A tyrosine on a surface loop marked the site on the target, a HEPN domain-containing protein from Lachnospiraceae. Every statement about binding here was inferred from predicted structures, and nothing was measured.

Target sequence: MQRIDPERKNHIQEGFILVQPTLLAIAKADLITAERLVDSDNKYIKHQAAYMTQQSIEKTLKYLIDLKTGSQPWGHDLEKLIRLAKSSGILIPETIDKHKTLYSSWEAVTRYYPQAIIRRDMIQKAITATKDWHYRLKNEGIK

Starting binder, 85 residues: SMSLKDYEKLSIQDLIDAFLAKGNALLDAKPDEYDAKAKQVRKLVRVMKKRLNSGEMDSLPKAFKNYFRETIKFLKELLGMSEDE

Structure prediction before any mutation:
């Protein structure tokens, strides 16, 4: 802890160098947005929380696949992205893998079915799983 | 209220609209409204499941069909319906 100030100053400079916009950084921002919207009494705002959660998962997958393969995949289908991620050696959280079909559907249904039935508890479960995933990635040095 | 046969005659879009409207109404039902609304949703779940399984909805994007399957599963669980219903 001695010389912490020089190391902290160097860390700040290193932080400026490492602070590059990445798809994962955007995915984390999408998730924070979902967290702020999920408890809304307004049904359409709650639907945006579901949409933003799907976007966070999608961007997280695309980022990790790009890191592993050098190529960023296309599309919104989480089932296809998860299959590609697994074939690339990427671990997928159990909750996201179990509910991938439902979470994948939120991209489309939130835009085209204003009367869609989307449960707050299912959105919160997805948010929690994705937030946990982002923490694990951070602990593994993936930023 | 509508019979099972009445729901079976709806266009795909009218069926979807009824399914979502009645499903939301059930979720918002007061205790004295619940049984009547549950009866209608049970009919709609059966018709929706039948049309999805028959392929009549295969023109819809995959994401929409998957959403309806998951929503049917949820409503069946809520209503105490068997897997065969």
């Amino acid at each position: 802890m001695q010389r912490i100030d020089p190391e902290r100053k160097n860390h700040i400079q290193e932080g400026f160098i490492l602070v590059q916009p990445t798809l994962l950084a955007i995915a984390k921002a999408d998730l924070i947005t979902a967290e702020r919207l999920v408890d809304s009494d307004n049904k359409y705002i709650k639907h945006q929380a579901a949409y933003m959660t799907q976007q966070s998962i999608e961007k997280t997958l695309k980022y990790l696949i790009d890191l592993k393969t050098g190529s960023q995949p296309w599309g919104h289908d989480l089932e296809k992205l998860i299959r590609l991620a697994k074939s690339s050696g990427i671990l997928i959280p159990e909750t996201i893998d179990k509910h991938k079909t439902l979470y994948s559907s939120w991209e489309a249904v939130t835009r085209y079915y204003p009367q869609a039935i989307i449960r707050r508890d299912m959105i919160q479960k997805a948010i929690t799983a994705t937030k946990d995933w982002h923490y694990r990635l951070k602990n593994e040095g993936i930023k | 209220s509508m019979s099972l046969k009445d729901y079976e005659k709806l266009s795909i879009q009218d069926l979807i609209d009824a399914f979502l409207a009645k499903g939301n109404a059930l979720l918002d039902a007061k205790p004295d409204e619940y049984d009547a609304k549950a009866k209608q949703v049970r009919k709609l779940v059966r018709v929706m499941k039948k049309r999805l399984n028959s392929g009549e909805m295969d023109s819809l994007p995959k994401a929409f069909k998957n959403y309806f399957r998951e929503t049917i599963k949820f409503l069946k669980e809520l209503l105490g319906m068997s897997e065969d219903e």

The binder's second and fourth helices faced the target loop carrying Tyr113 and the helical surface beside it. Each variant was built on, and compared with, the best design so far, called the incumbent.

## Variant 1: Phe64Glu and Phe68Ala

In the binder's fourth helix, Phe64 lay against target Ala108, Val109, Tyr112 and Tyr113, and Phe68 against Tyr113. Predicted binding after both mutations was about the same, so the incumbent stayed. Ala68 made no steady contact, while Glu64 met only Tyr113, through packing and a hydrogen bond that may have offset the lost hydrophobic contact.

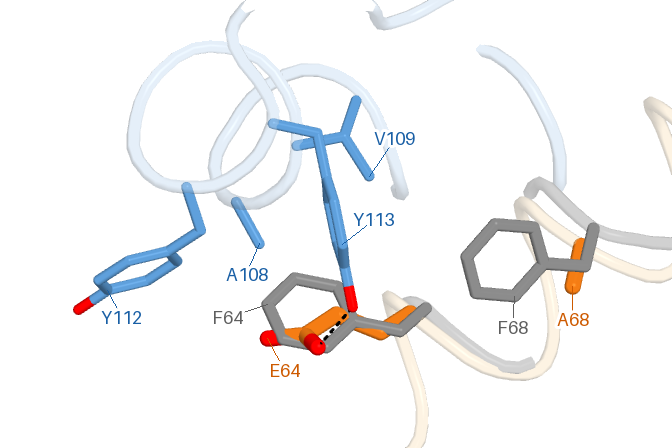
Phe64Glu and Phe68Ala near target Ala108, Val109, Tyr112 and Tyr113, with old side chains gray, new ones orange and target residues blue. The close-ups each come from a single predicted structure, whose polar contacts are dashed; some don't hold up in repeat predictions, and the text doesn't count them.

## Variant 2: Asn66Gly

Binder Asn66, in the same helix, rested on target Thr101. With glycine there, the target was predicted to find the binder a tighter partner, and this became the incumbent. Gly66 only grazed Thr101, while binder Phe74 gained target Met122. Removing the side chain may have let the helix settle more favorably.

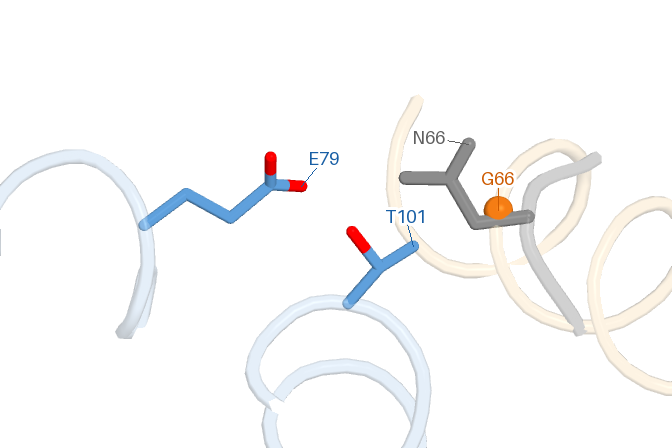
Asn66Gly beside target Glu79 and Thr101.

## Variant 3: Leu20Phe and Phe64Leu

Binder Leu20, in the second helix, contacted target Tyr113, Gln115 and Ile117, while Phe64 covered the patch around Val109. Predicted affinity improved, and both mutations were kept. Phe20 added Ala116, and Leu64 gave up Tyr112. Binder Asn24 gained a hydrogen bond to target Lys43, binder Tyr67 traded Ala116 for Ile117, and Phe74 lost Met122. The ring at position 20 plausibly covered the loop better, but neither mutation was isolated.

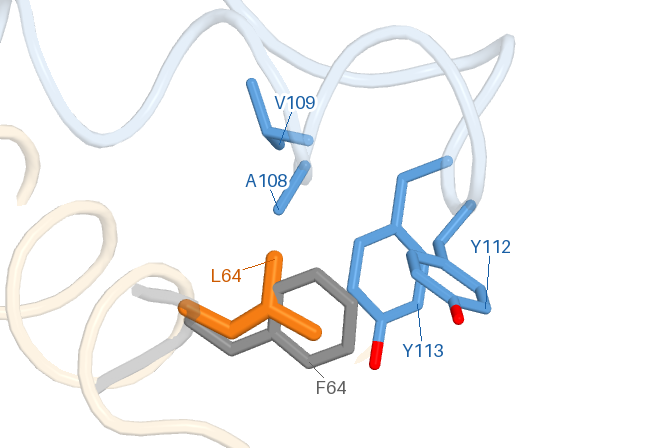
Phe64Leu beside target Ala108, Val109, Tyr112 and Tyr113.

## Variant 4: Leu27Val

Binder Leu27, farther along the second helix, brushed target Ile117. Shortening it to valine hurt predicted binding, and the mutation was dropped. Val27 held no steady target contact. Its shorter reach, or valine's lower helix propensity, may have been responsible.

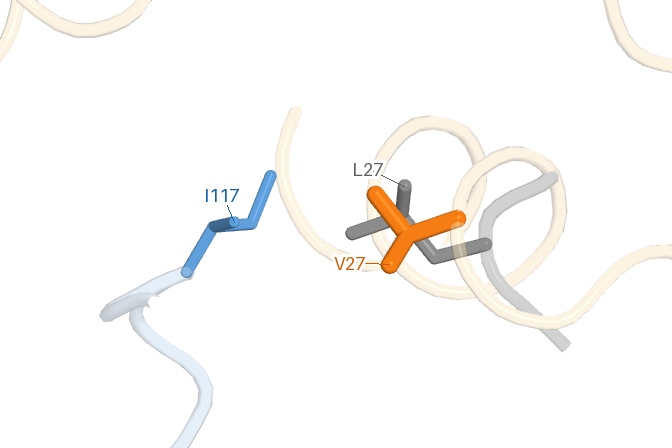
Leu27Val near target Ile117.

## Variant 5: Lys62Leu and Glu70Arg

In the fourth helix, binder Lys62 formed a salt bridge with target Asp77, and Glu70 lay against target Leu102. Predicted binding after these mutations was far weaker, and the incumbent stayed. The complex could not be modelled reliably. Leucine cannot form the salt bridge and arginine reverses the charge at position 70, so either could have contributed.

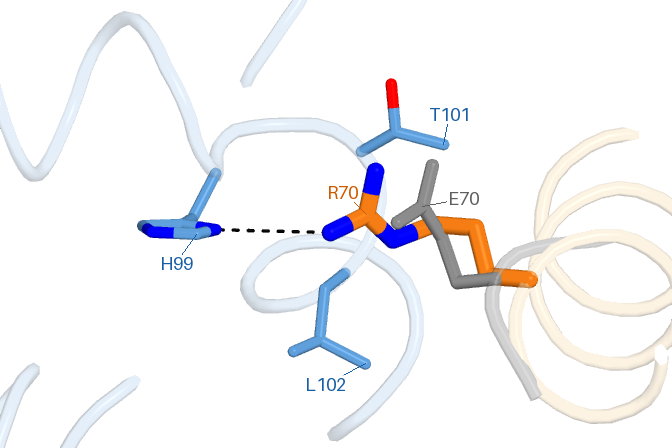
Glu70Arg near target His99, Thr101 and Leu102.

## Variant 6: Gln13Glu

Binder Gln13, in the second helix, lightly touched target Tyr113. With glutamate there, the binder was predicted to be an essentially unchanged partner, and the incumbent stayed. Glu13 kept the same glancing contact, suggesting that this edge position tolerated a charge on a similarly shaped side chain.

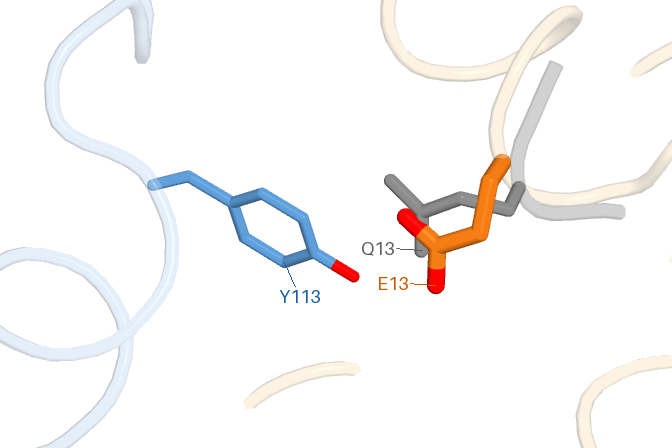
Gln13Glu beside target Tyr113.

## Variant 7: Gln13Ile and Ala63Thr

Binder Gln13 skimmed target Tyr113, and Ala63, in the fourth helix, skimmed Ser105 and Ala108. Predicted affinity declined, and neither mutation was kept. Ile13 lost its contact, while Thr63 added a faint one with target Ser104. These small shifts explained little, although both new residues are beta-branched and may have suited their helices less well.

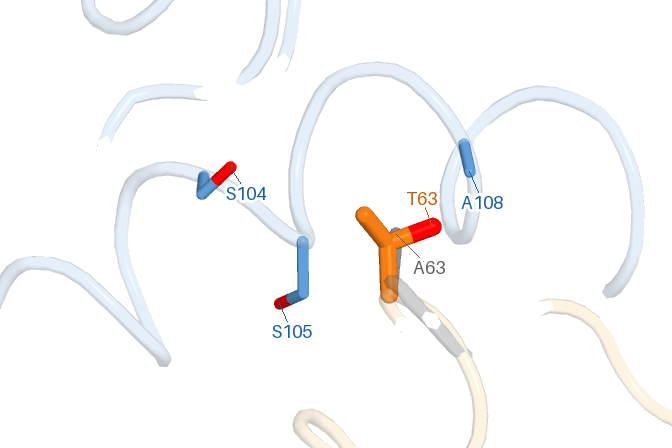
Ala63Thr beside target Ser104, Ser105 and Ala108.

## Variant 8: Phe20Tyr

Binder Phe20 lay across target Tyr113, Gln115, Ala116 and Ile117. Adding a hydroxyl to its ring hurt predicted binding severely, and the mutation was discarded. No trustworthy binding arrangement emerged. The hydroxyl may have lacked room, or a hydrogen-bond partner, against the loop.

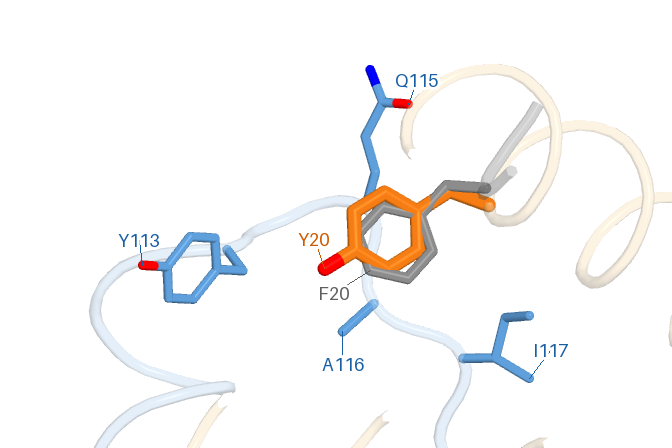
Phe20Tyr near target Tyr113, Gln115, Ala116 and Ile117.

## Variant 9: Tyr67Phe

Binder Tyr67, in the fourth helix, contacted target Val109 and Ile117 and hydrogen-bonded to the Ile117 backbone. Predicted binding after Tyr67Phe was far weaker, so tyrosine stayed. Phe67 lay against Leu102, Ser105, Val109, Ala116 and Ile118, and binder Leu27 settled against Ile117. This broader packing apparently could not replace the hydroxyl's backbone hydrogen bond.

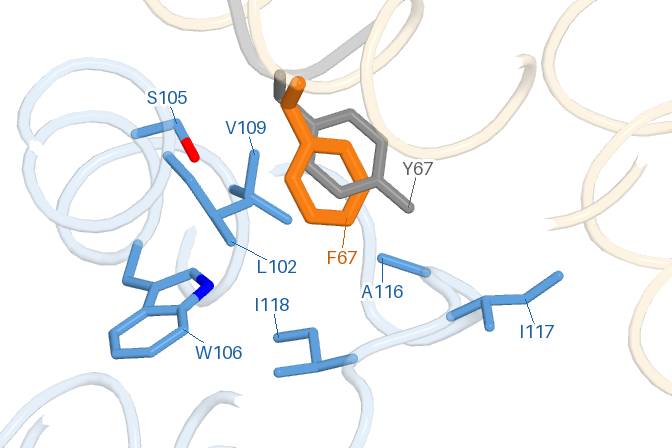
Tyr67Phe among target Leu102, Ser105, Val109, Ala116, Ile117 and Ile118.

## Variant 10: Leu64Ile and Phe74Leu

Binder Leu64 contacted target Ala108, Val109 and Tyr113, while Phe74, farther along that helix, lay against Arg119. With both mutations, the target was predicted to find a tighter partner, and this became the incumbent. Ile64 added Tyr112, and Leu74 moved to Met122. Binder Phe19, Leu27 and Pro61 gained target Ile117, Arg119 and Tyr112, respectively. The pair seemed to allow a closer overall fit, though the credit could not be divided.

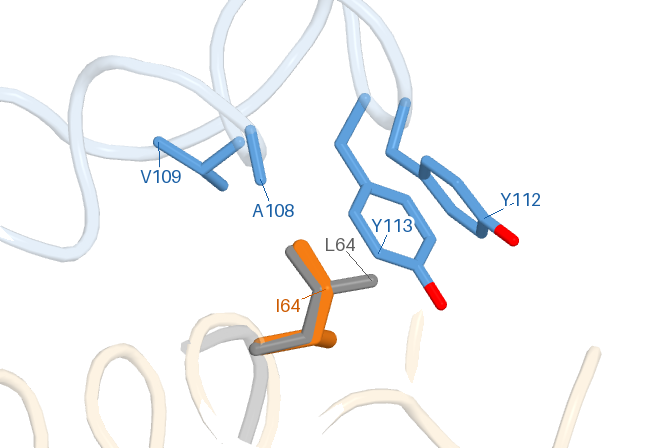
Leu64Ile beside target Ala108, Val109, Tyr112 and Tyr113.

## Variant 11: Phe20Leu and Glu83Ala

Binder Phe20 spanned the target loop from Tyr113 to Ile117, whereas Glu83, in the binder's tail, had no steady contact. Predicted affinity declined, and the incumbent stayed. Leu20 reached only Gln115 and Ile117, Ala83 remained uninvolved, and the new contacts of binder Phe19, Leu27 and Pro61 vanished. The smaller side chain at position 20 was the likelier cause.

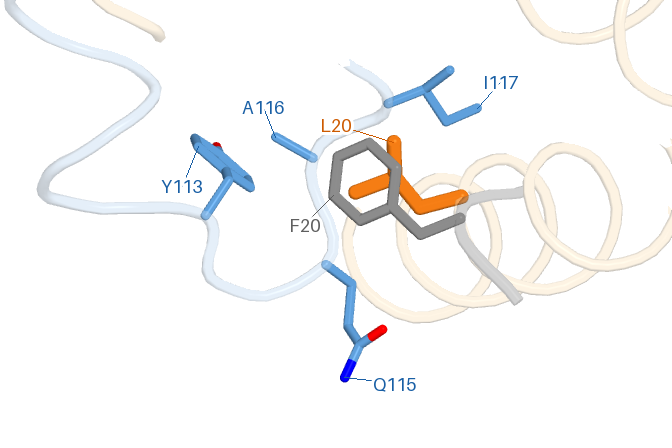
Phe20Leu beside target Tyr113, Gln115, Ala116 and Ile117.

## Variant 12: Thr71Leu and Leu78Glu

In the fourth helix, binder Thr71 rested on target Ile117, and Leu78 grazed Arg119. The two mutations hurt predicted binding and were dropped. Leu71 kept Ile117 and Glu78 formed a salt bridge with Arg119, but binder Phe19 lost Ile117, Pro61 lost Tyr112 and Tyr67 lost a contact with Ala116. The bulkier leucine may have displaced nearby packing, outweighing the salt bridge.

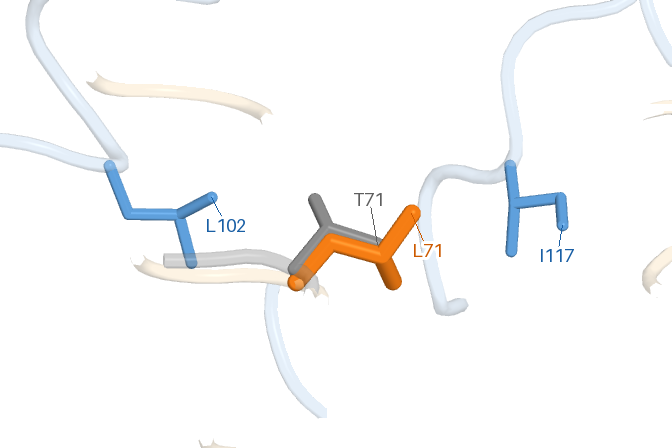
Thr71Leu beside target Leu102 and Ile117.

## Variant 13: Asn24Lys and Leu74Ile

Binder Asn24, in the second helix, hydrogen-bonded to the backbone of target Gln115, and Leu74 contacted Met122. Predicted binding after both mutations was far weaker, and the incumbent stayed. Lys24 merely brushed Ile117, and Ile74 shifted to Arg119. Binder Phe19 and Phe20 lost Ile117, while Leu27 moved to it from Arg119. Losing the backbone hydrogen bond plausibly unseated the second helix, though Ile74 may have contributed.

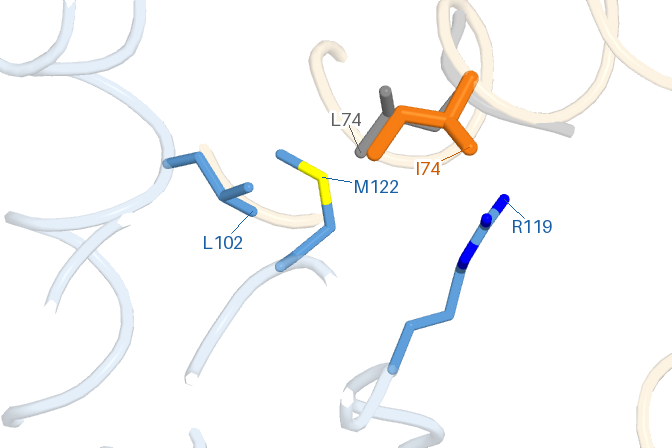
Leu74Ile near target Leu102, Arg119 and Met122.

## Variant 14: Leu60Ala

Binder Leu60, in the loop before the fourth helix, made marginal contact with target Tyr113. With alanine there, the binder was predicted to be much the same partner, and the incumbent stayed. Ala60 had no steady contact, suggesting that leucine had added little at the interface.

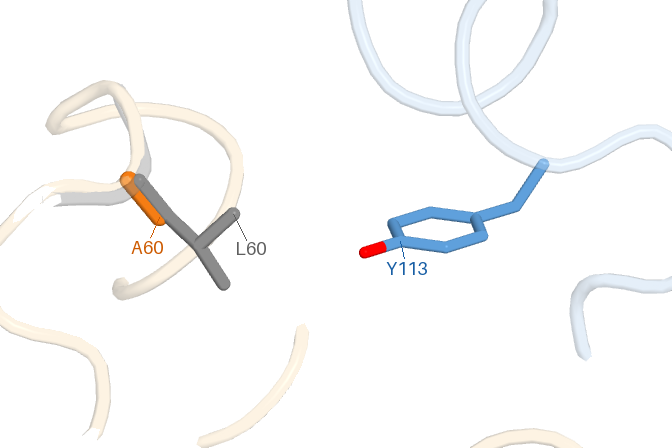
Leu60Ala near target Tyr113.

## Variant 15: Tyr67Lys

Binder Tyr67 now lay against target Val109, Ala116 and Ile117, still bonded to the Ile117 backbone. With lysine there, predicted affinity fell sharply, and the mutation was discarded. The binder could not be placed with confidence. Lysine probably supplied neither the ring's packing nor its precisely held hydroxyl, and brought charge to a nonpolar patch.

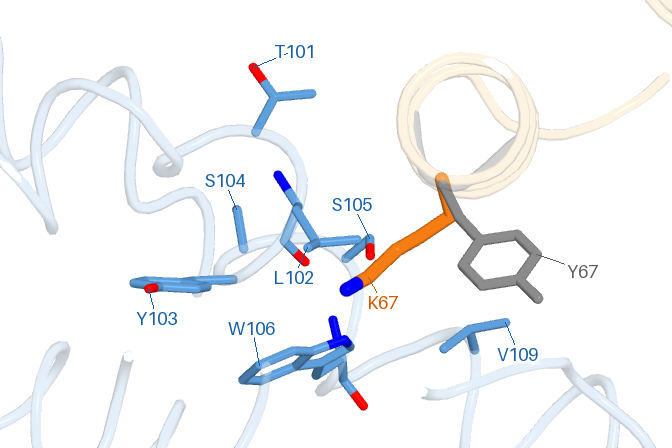
Tyr67Lys laid onto the earlier design's pose, near target Leu102, Ser105, Trp106 and Val109.

## Variant 16: Phe20Leu and Lys37Tyr

Binder Phe20 covered the target's Tyr113 loop, while Lys37, in the third helix, had no steady contact. The pair hurt predicted binding and was not kept. Tyr37 stayed uninvolved, and Leu20 again lost Tyr113 and Ala116. Binder Phe19 lost Ile117, and Pro61 and Ile64 lost Tyr112. A repeated decline with a different companion mutation pointed toward the missing ring.

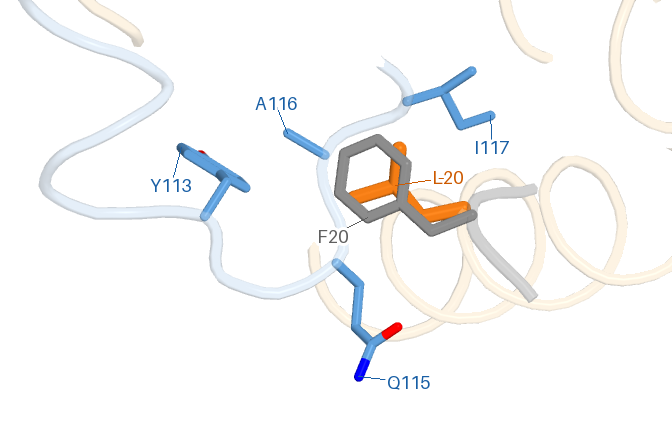
Phe20Leu beside target Tyr113, Gln115, Ala116 and Ile117.

## Variant 17: Lys43Phe

The binder's own Lys43, in the third helix, made no steady target contact. Predicted binding after Lys43Phe was about the same, and the incumbent stayed. Phe43 also remained off the interface. Binder Pro61 and Ile64 lost target Tyr112, suggesting that those contacts were dispensable.

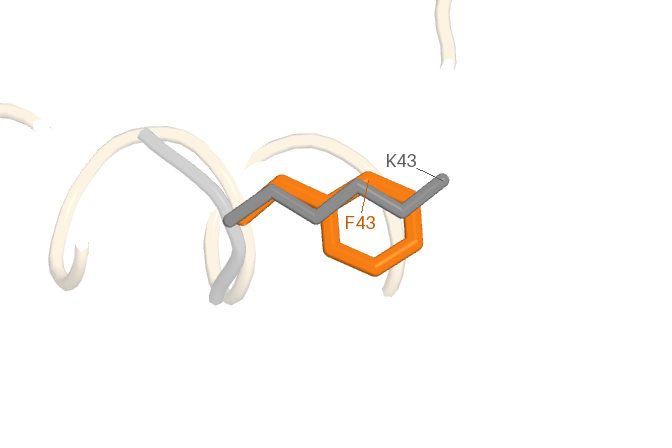
Lys43Phe, with no target residue close enough to be drawn.

## Overall best design

Variant 10 was the best design, carrying Leu20Phe, Phe64Ile, Asn66Gly and Phe74Leu. Its interface was modelled with confidence, and its predicted binding was far stronger than that of the starting binder.

Final sequence: SMSLKDYEKLSIQDLIDAFFAKGNALLDAKPDEYDAKAKQVRKLVRVMKKRLNSGEMDSLPKAIKGYFRETIKLLKELLGMSEDE

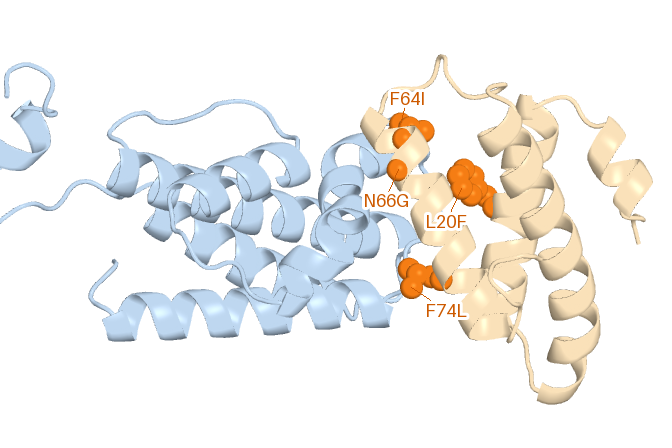
The final complex, with the target pale blue, the binder pale orange and side chains that differ from the start as orange spheres.

## What the target favored

The predictions favored a binder that covered the target loop from Tyr113 to Ile117 with nonpolar side chains and hydrogen-bonded to its backbone. The clearest preferences were tyrosine at binder position 67, bonding to Ile117, and phenylalanine at 20, spanning the loop. Asn24, bonded to Gln115, and Lys62, paired with Asp77, also appeared worth retaining, although each was changed only alongside another residue.

Around these, the predictions favored glycine over asparagine at 66 and leucine over valine at 27. Ile64 near target Val109 and Leu74 against Met122 were favored as a pair, though position 64 tolerated varied chemistry. Binder Ile16, Phe19, Phe68, Glu70 and Thr71 supplied further packing.

The predictions argued against phenylalanine or lysine at 67 and against tyrosine, and probably leucine, at 20. They also disfavored the pairs Lys62Leu with Glu70Arg, Asn24Lys with Leu74Ile, Thr71Leu with Leu78Glu, and Gln13Ile with Ala63Thr. Broader packing or a new salt bridge did not improve predicted binding when established contacts with the loop were lost.